Side-chain replacements in a minibinder against a Corchorus TF-B3 domain-containing protein

The target is a TF-B3 domain-containing protein from Corchorus, possibly a single domain of it.

Target sequence: MALCSKIIEHDDTGRYLTINQIYTEPFPSAAASGKLRVEDNNGIVWILSYRVKSGGTRVFSGDWPRFVQNYKVKAGNTIVIGMNGTGSTDHKIEVM

Starting design: MSEELEREIIEVFERGLRTRDERRFRREKMALFAKVWEERQRSGDSPESRRIFRNLFRLLNRLMDEFERAMRALRAQ

Structure prediction before any mutation:
């Protein structure tokens, strides 16, 4: 089960979301890169490509910039990714 | 309900810092994170609910950062 959250910083509102802490393991793939399919509260599925940097930092890209634009994600917002109990994907994403 | 979760979160982090048992702390924090997320899924989407859970997740993030810094400092000596 993969769960993580972050208090969004200004640098996260562009091309990349950087998460230093993954609070559950294993993240969907043990590989140094992969894709995470996340469903939002409106049922839209976003494909977040990610890469693991040295030191364990995960950098998300793919649909992330479109997600930011769609929800007007700003510094200070909180992002949460967790298990999806009822949807079509294993994971869900929420902006708070 | 949110007061109970907040207290539980604080107790887990206080215990982790006091005992410095990193393995137990990681297990307990993972359970807390999952519990808060599960409760969020049950809570609906009112502005009040969003504010409560935003604050709970922000608390988790801040306490996790504090714990990691404390443990790194101990390893560096």
């Amino acid at each position: 089960m993969a769960l993580c959250s972050k208090i969004i910083e200004h640098d996260d509102t562009g091309r990349y979301l950087t998460i230093n802490q993954i609070y559950t393991e294993p993240f969907p793939s043990a590989a140094a890169s992969g894709k995470l399919r996340v469903e939002d509260n409106n049922g839209i599925v976003w494909i977040l490509s990610y890469r693991v940097k040295s030191g364990g930092t995960r950098v998300f890209s793919g649909d992330w910039p479109r997600f930011v634009q769609n929800y007007k994600v700003k510094a200070g917002n909180t992002i949460v990714i967790g298990m999806n109990g009822t949807g079509s994907t294993d994971h869900k994403i929420e902006v708070m | 309900m949110s007061e109970e979760l907040e207290r539980e979160i604080i107790e887990v982090f206080e215990r982790g810092l006091r005992t410095r048992d990193e393995r137990r702390f990681r297990r307990e924090k993972m359970a807390l994170f999952a519990k808060v997320w599960e409760e969020r899924q049950r809570s609906g989407d009112s502005p009040e609910s969003r504010r409560i859970f935003r604050n709970l997740f922000r608390l988790l993030n801040r306490l996790m950062d504090e714990f990691e810094r404390a443990m790194r400092a101990l390893r560096a000596q």

The 77-residue starting binder meets the target through its second and third helices. In helix 2, F33 rests against target Y23, W37 covers target V80, G82 and K92, and R40 forms a salt bridge with target E94. In helix 3, R50 also pairs with target E94, while F53, R54 and F57 gather around target M96. Farther along, R58 and N61 reach the target strand around I7.

Every structure and effect on binding described here is computed from a model of the interface, and none is measured. Each design is built on the running best and compared with it. Replacements always refer to binder residues.

1. The binder is changed by R40F and F53I. R40 pairs with target E94, and both original residues contact target M96. What follows for predicted binding is impairment. F40 lies against E94 and M96, and I53 keeps its M96 contact. Phenylalanine offers the carboxylate neither a positive charge nor a strong hydrogen bond, a plausible cost, although F53I may contribute. The starting design remains the running best.

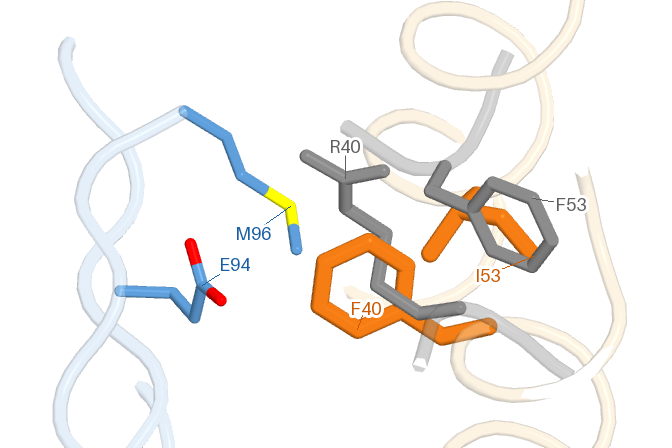
R40F and F53I near target E94 and M96, with old side chains in gray, new ones in orange and target residues in blue. In every panel, a dashed line is a polar contact in that particular model; the text counts only contacts that most of the models share.

2. This design combines R40N, R54M, N61W and E68Y. Originally, R40 pairs with target E94, R54 contacts target M96, N61 hydrogen-bonds to target S5, and E68 grazes target Q21. With these replacements, the binder is predicted to grip far worse. N40 hydrogen-bonds to E94 but leaves M96, M54 stays on M96, and Y68 meets target I22. W61 covers target S5, K6 and I7 without the hydrogen bond. Weaker polar pairing may matter, but no single cause is isolated, and the set is dropped.

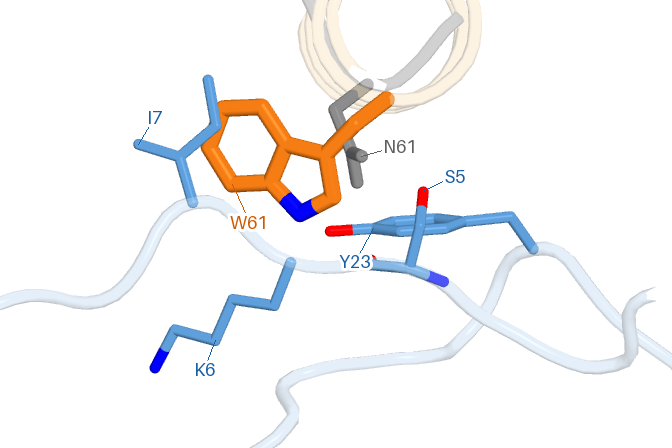
N61W beside target S5, K6, I7 and Y23.

3. M64A shortens a helix 3 side chain that only brushes target Q21 and Y23. Our calculations indicate that it favors complex formation. A64 retains a faint Y23 contact, and binder F53 loosens from target M96. No new contact at position 64 explains the gain; removing a flexible, little-used methionine may let the helix settle more easily. M64A joins the running best.

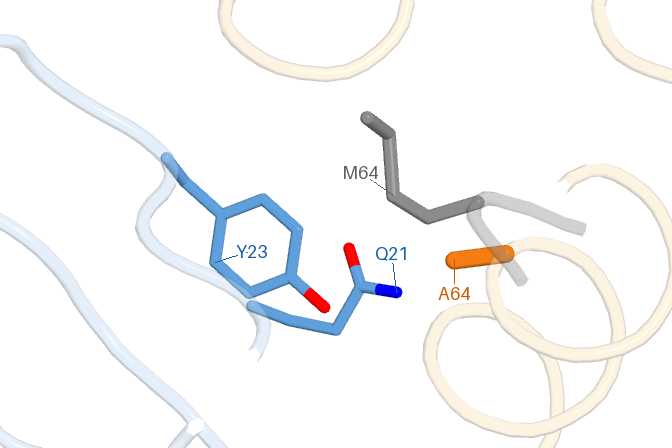
M64A beside target Q21 and Y23.

4. K29D and N61D replace a lysine resting on target Y23 and an asparagine that hydrogen-bonds to target S5 and lies along K6 and I7. The variant shows a loss of predicted affinity. D29 only skims Y23, and D61 keeps just marginal contact with target I7 and Q21. Thinner contact at both sites probably accounts for the loss, though their shares are unknown. The pair is not kept.

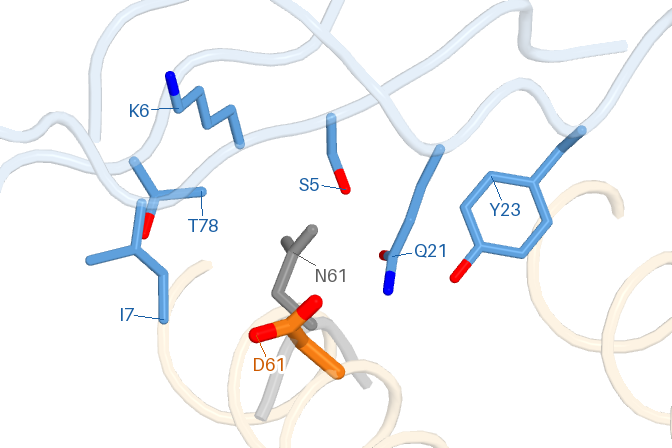
N61D with target S5, K6, I7, Q21, Y23 and T78.

5. The binder is changed by F33E and F57S. In the running best, F33 contacts target L3 and S5, and F57 covers target V80 and M96. What follows for predicted binding is severe impairment. The binder can no longer be placed reliably, so new contacts cannot be assigned. Exchanging two rings for polar groups probably strips away much of the hydrophobic center of the interface. Both phenylalanines stay.

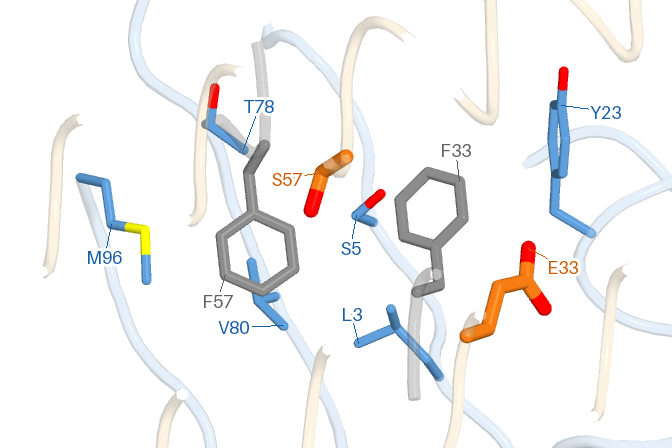
F33E and F57S with target L3, S5, Y23, V80 and M96.

6. A64S and D65Y alter an alanine in light contact with target Y23 and an aspartate with no consistent partner. With this pair, the binder is expected to grip about as well as before. S64 meets Y23, and Y65 lies against target I22 and Y23, while binder M30 loses Y23. Contact may be redistributed more than strengthened. The running best is unchanged.

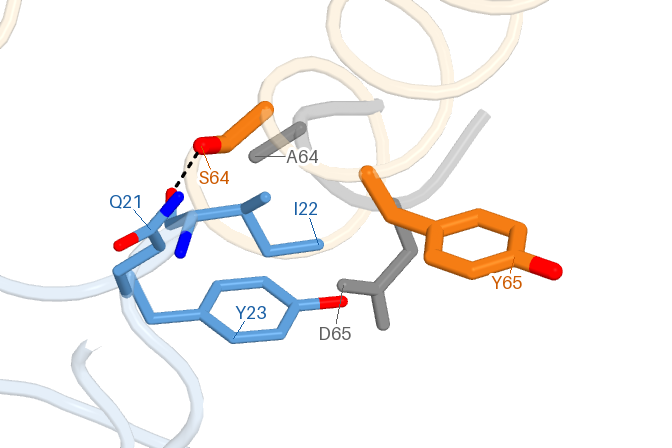
A64S and D65Y beside target Q21, I22 and Y23.

7. This design carries R40I, Q41W, F57A and R58W. R40 pairs with target E94, Q41 hydrogen-bonds to target K92, F57 covers target V80 and M96, and R58 contacts target I7 and the G76 backbone. Our calculations indicate that the set strongly disfavors complex formation. No dependable binding arrangement emerges. Removing a central ring along with polar links on both helices is a likely reason, but individual effects cannot be separated. None is retained.

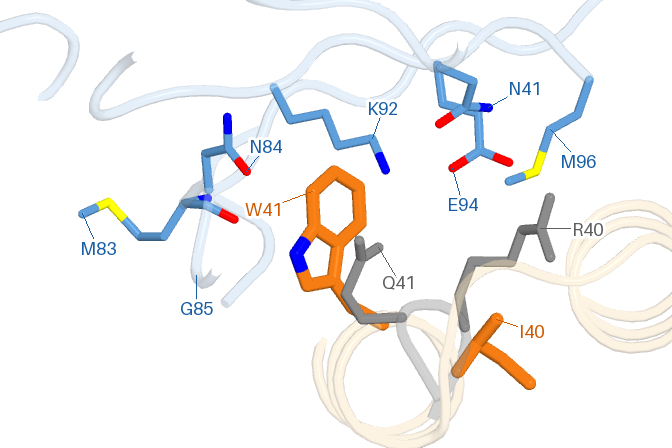
Q41W and R40I with target M83, K92, E94 and M96.

8. F57L and A64V change the ring over target V80 and M96 and the alanine near target Y23. The variant shows a large loss of predicted affinity. L57 makes only glancing contact with target S5, T78 and V80, and V64 grazes target Q21. Binder F53 now contacts V80 and M96, evidently without compensating. Leucine may fill this site less well than a flat ring, and valine is also less suited to a helix than alanine. Neither is kept.

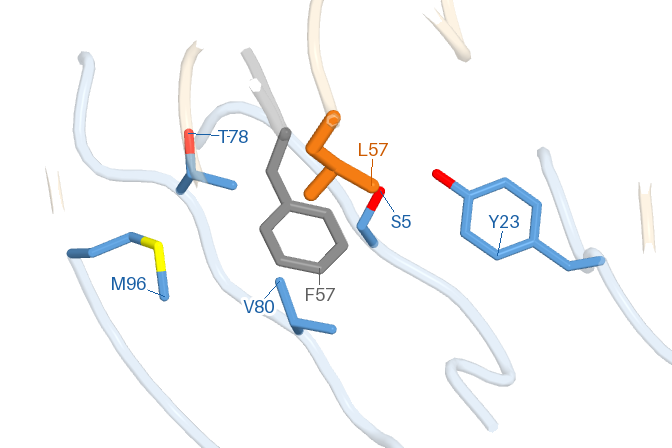
F57L with target S5, T78, V80 and M96.

9. The binder is changed by M30Q, R40Y, N61D and A64Q. M30 contacts target Y23 and T24, R40 pairs with target E94, N61 hydrogen-bonds to target S5, and A64 brushes Y23. What follows for predicted binding is marked impairment. Q30 trades its packing for a hydrogen bond to the target E25 backbone. Y40 hydrogen-bonds to E94, D61 retains only target I7, and Q64 meets Y23. Lost packing at positions 30 and 61 may contribute, but the cause is unresolved. The set is discarded.

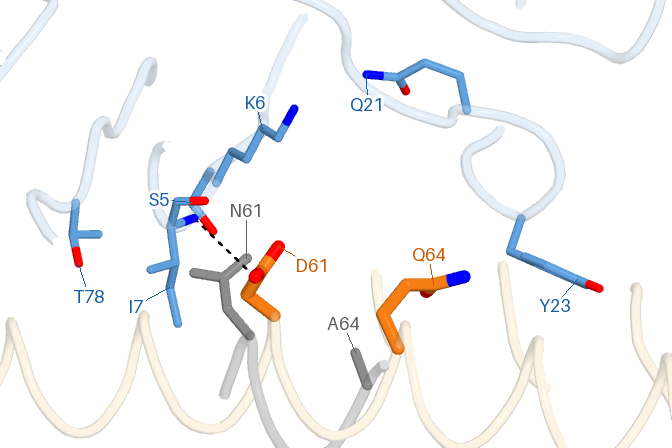
N61D and A64Q with target S5, K6, I7, Q21 and Y23.

10. R54L replaces an arginine lying against target M96. With it, the binder is predicted to grip worse. L54 contacts both M96 and target T78, while binder N61 loses target K6. The local contacts do not explain the decline. Arginine may be better suited because it combines a packing surface with a water-compatible tip. R54 stays.

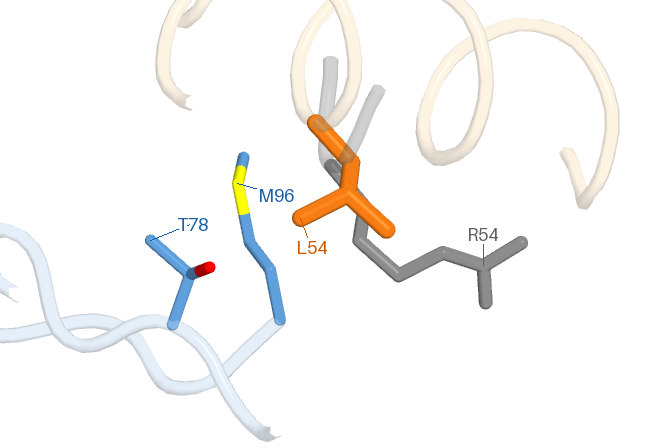
R54L beside target T78 and M96.

11. W37L replaces a tryptophan that spans target L3, V80, G82, K92 and E94 and hydrogen-bonds to the M83 backbone. Our calculations indicate that it disfavors complex formation. L37 reaches only G82, and binder Q41 switches from K92 to the M83 backbone. Target glycine likely leaves a shallow space that suits the broad indole, whose hydrogen-bond donor leucine also lacks. W37 is retained.

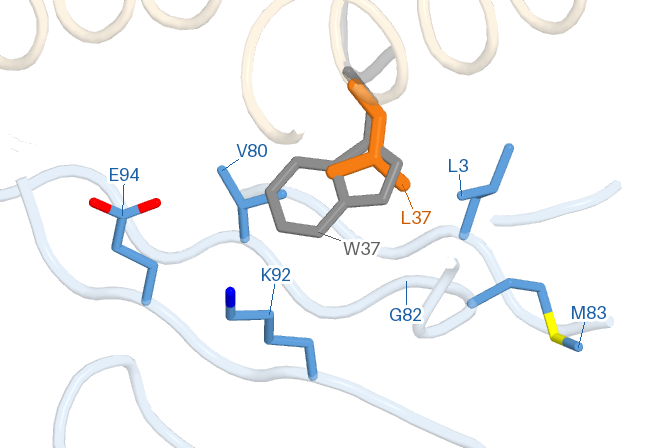
W37L with target L3, V80, G82, M83, K92 and E94.

12. This design combines F53Y, F57L, N61I and A64Y. F53 skims target M96, F57 covers target V80 and M96, N61 hydrogen-bonds to target S5, and A64 brushes target Y23. The variant loses predicted affinity. Y53 remains marginal, and Y64 meets target Q21. I61 lies along target S5, K6 and I7, with a backbone hydrogen bond to Q21. L57 contacts target T78 and V80 but misses M96, as in design 8, suggesting a shared weakness. The set is not adopted.

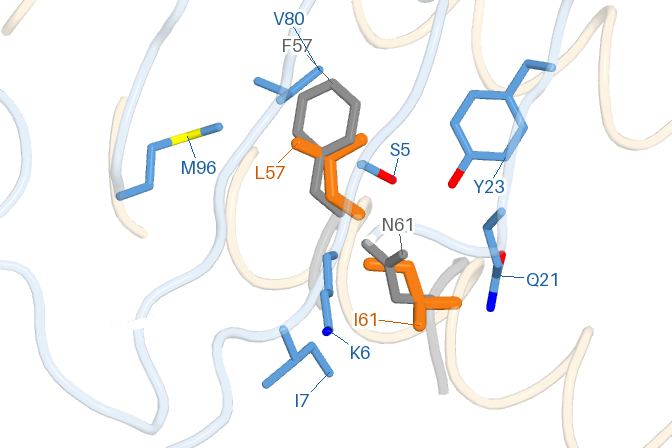
N61I and F57L with target S5, K6, I7, V80 and M96.

13. The binder is changed by K29H and E68T. K29 rests on target Y23, and E68 has no persistent partner. What follows for predicted binding is enhancement. H29 contacts target I22, as binder F25 and R26 now do, and T68 hydrogen-bonds to target N20. Together the replacements appear to extend the interface around N20 and I22, although neither can be credited alone. Both enter the running best.

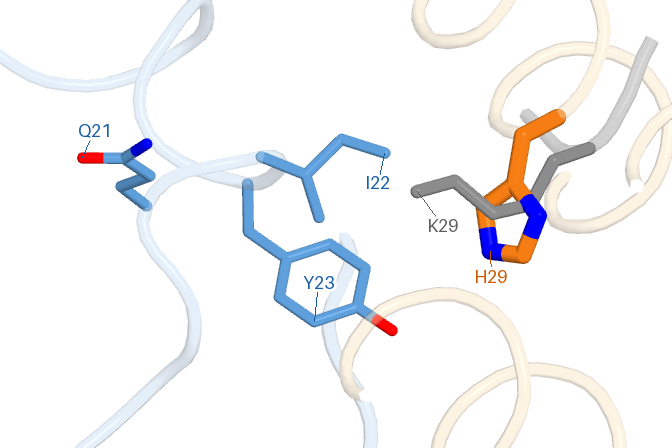
K29H beside target Q21, I22 and Y23.

14. N61L replaces an asparagine that now hydrogen-bonds to the backbone of target S5 and I7. With it, the binder is expected to grip about the same. L61 lies along target S5, K6 and I7 without those bonds, and binder F25 and R26 leave target I22. Nonpolar contact may offset the lost hydrogen bonds. N61 stays in the running best.

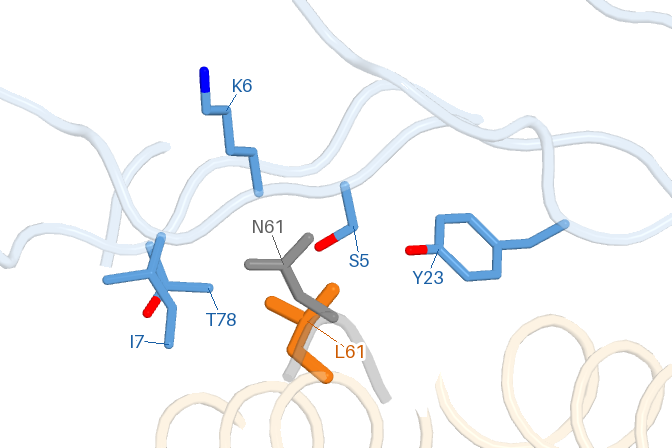
N61L with target S5, K6, I7, Y23 and T78.

15. This design carries H29I, R50L, R58V and L60M. H29 contacts target I22, R50 hydrogen-bonds to the target V95 backbone, R58 engages target I7, G76 and T78, and L60 grazes target Y23. Our calculations indicate that the set is roughly neutral toward complex formation. I29, L50 and V58 make only slight contacts, and M60 has no regular partner. Binder M30, W37 and N61 gain contacts, which may compensate; the arginines' exposed hydrogen bonds may also be worth little. The set is not carried forward.

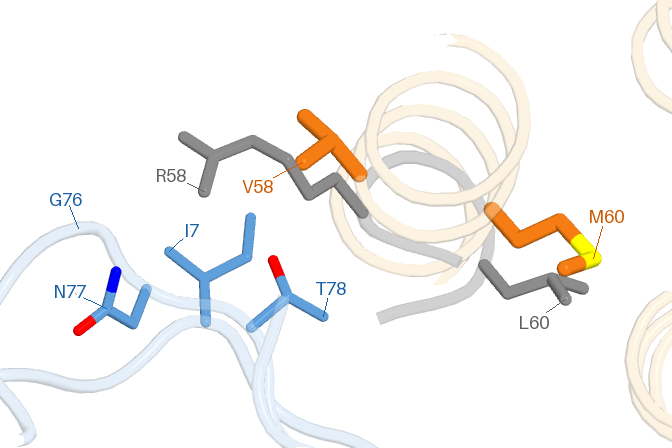
R58V and L60M with target I7, G76, N77 and T78.

16. This design combines R23A, F33L, R40Y and N61D. Binder R23 has no stable target contact, and F33 touches target L3, C4, S5, Y23 and V80. R40 pairs with target E94, and N61 hydrogen-bonds to the backbone of target S5 and I7. The variant gains predicted affinity. A23 stays off the interface, and L33 keeps L3, C4 and Y23. Y40 hydrogen-bonds to E94 and lies against it and target M96, while binder R50 supplies the salt bridge. D61 hydrogen-bonds to the I7 backbone and Y23. R40Y and N61D both appear in design 9, which fares poorly, so their value probably depends on the surrounding residues. All four join the running best.

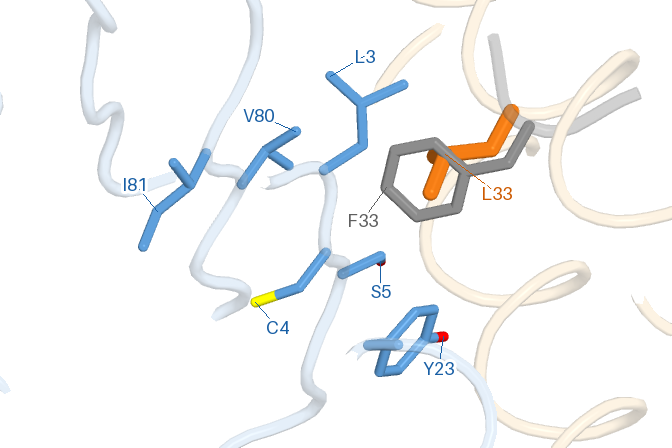
F33L with target L3, C4, S5, Y23 and V80.

17. The binder is changed by H29N, at a position that rests against target I22. What follows for predicted binding is impairment. N29 only brushes target I22 and Y23. The small amide probably covers I22 less well than the ring, although the neutral design 15 shows that histidine is dispensable in some combinations. H29 is kept.

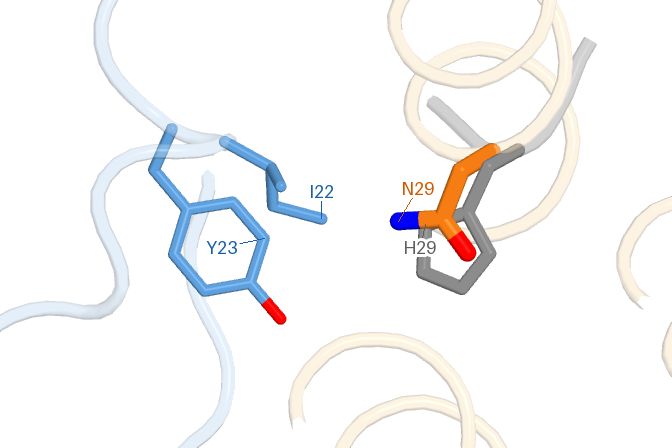
H29N beside target I22 and Y23.

18. W37S and R54H replace the tryptophan over target V80, G82, M83, K92 and E94 and the arginine on target M96. With both, the binder is predicted to grip worse. S37 instead contacts target M1 and A2, hydrogen-bonding to the A2 backbone. H54 keeps M96 and hydrogen-bonds to target T78. Losing the indole is a likely cost, consistent with design 11, though R54H may contribute. Neither is adopted.

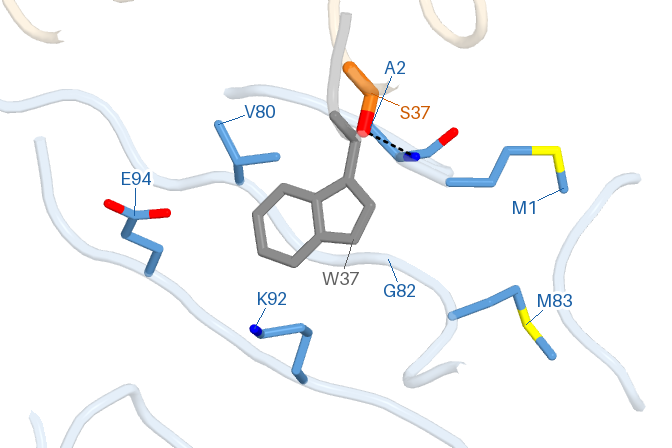
W37S with target M1, A2, V80, G82, M83, K92 and E94.

Design 16 is the best overall, with a confidently modelled interface and far better predicted binding than the start. It carries R23A, K29H, F33L, R40Y, N61D, M64A and E68T.

Final design: MSEELEREIIEVFERGLRTRDEARFRREHMALLAKVWEEYQRSGDSPESRRIFRNLFRLLDRLADEFTRAMRALRAQ

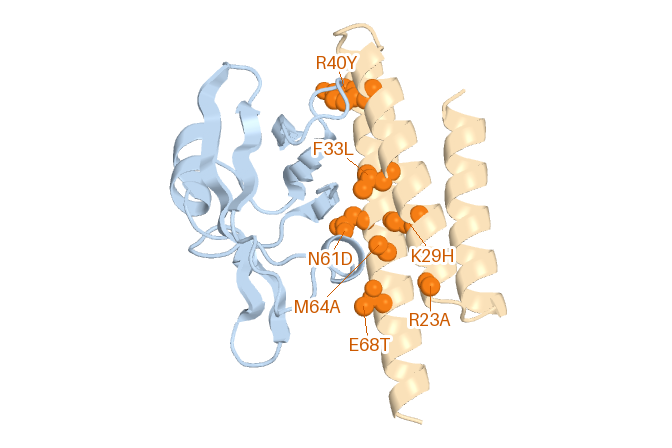
The final complex, with the target in pale blue, the binder in pale orange and side chains that differ from the start as orange spheres.

For this target, the predictions favor a hydrophobic center with polar contacts around it. Binder W37 covers the surface around target G82 and bonds to the M83 backbone, and F57 covers target V80 and M96. Every design that shrinks either residue fares worse, although position 57 is only changed in combination. Binder positions 30 and 33 appear to suit nonpolar side chains against target L3 and Y23, with leucine sufficient at 33.

Near target E94 and M96, the predictions favor tyrosine or arginine at binder position 40, both able to pack and donate a hydrogen bond, and arginine at 54. Position 61 accepts asparagine, leucine or, in the right setting, aspartate, provided it lies along target S5 to I7. Around target N20 and I22, the favored binder combination is H29, a small residue at 64 and T68. The changes to avoid are smaller side chains at 37 and 57, asparagine at 29 and leucine at 54. Added contacts alone do not ensure better predicted binding.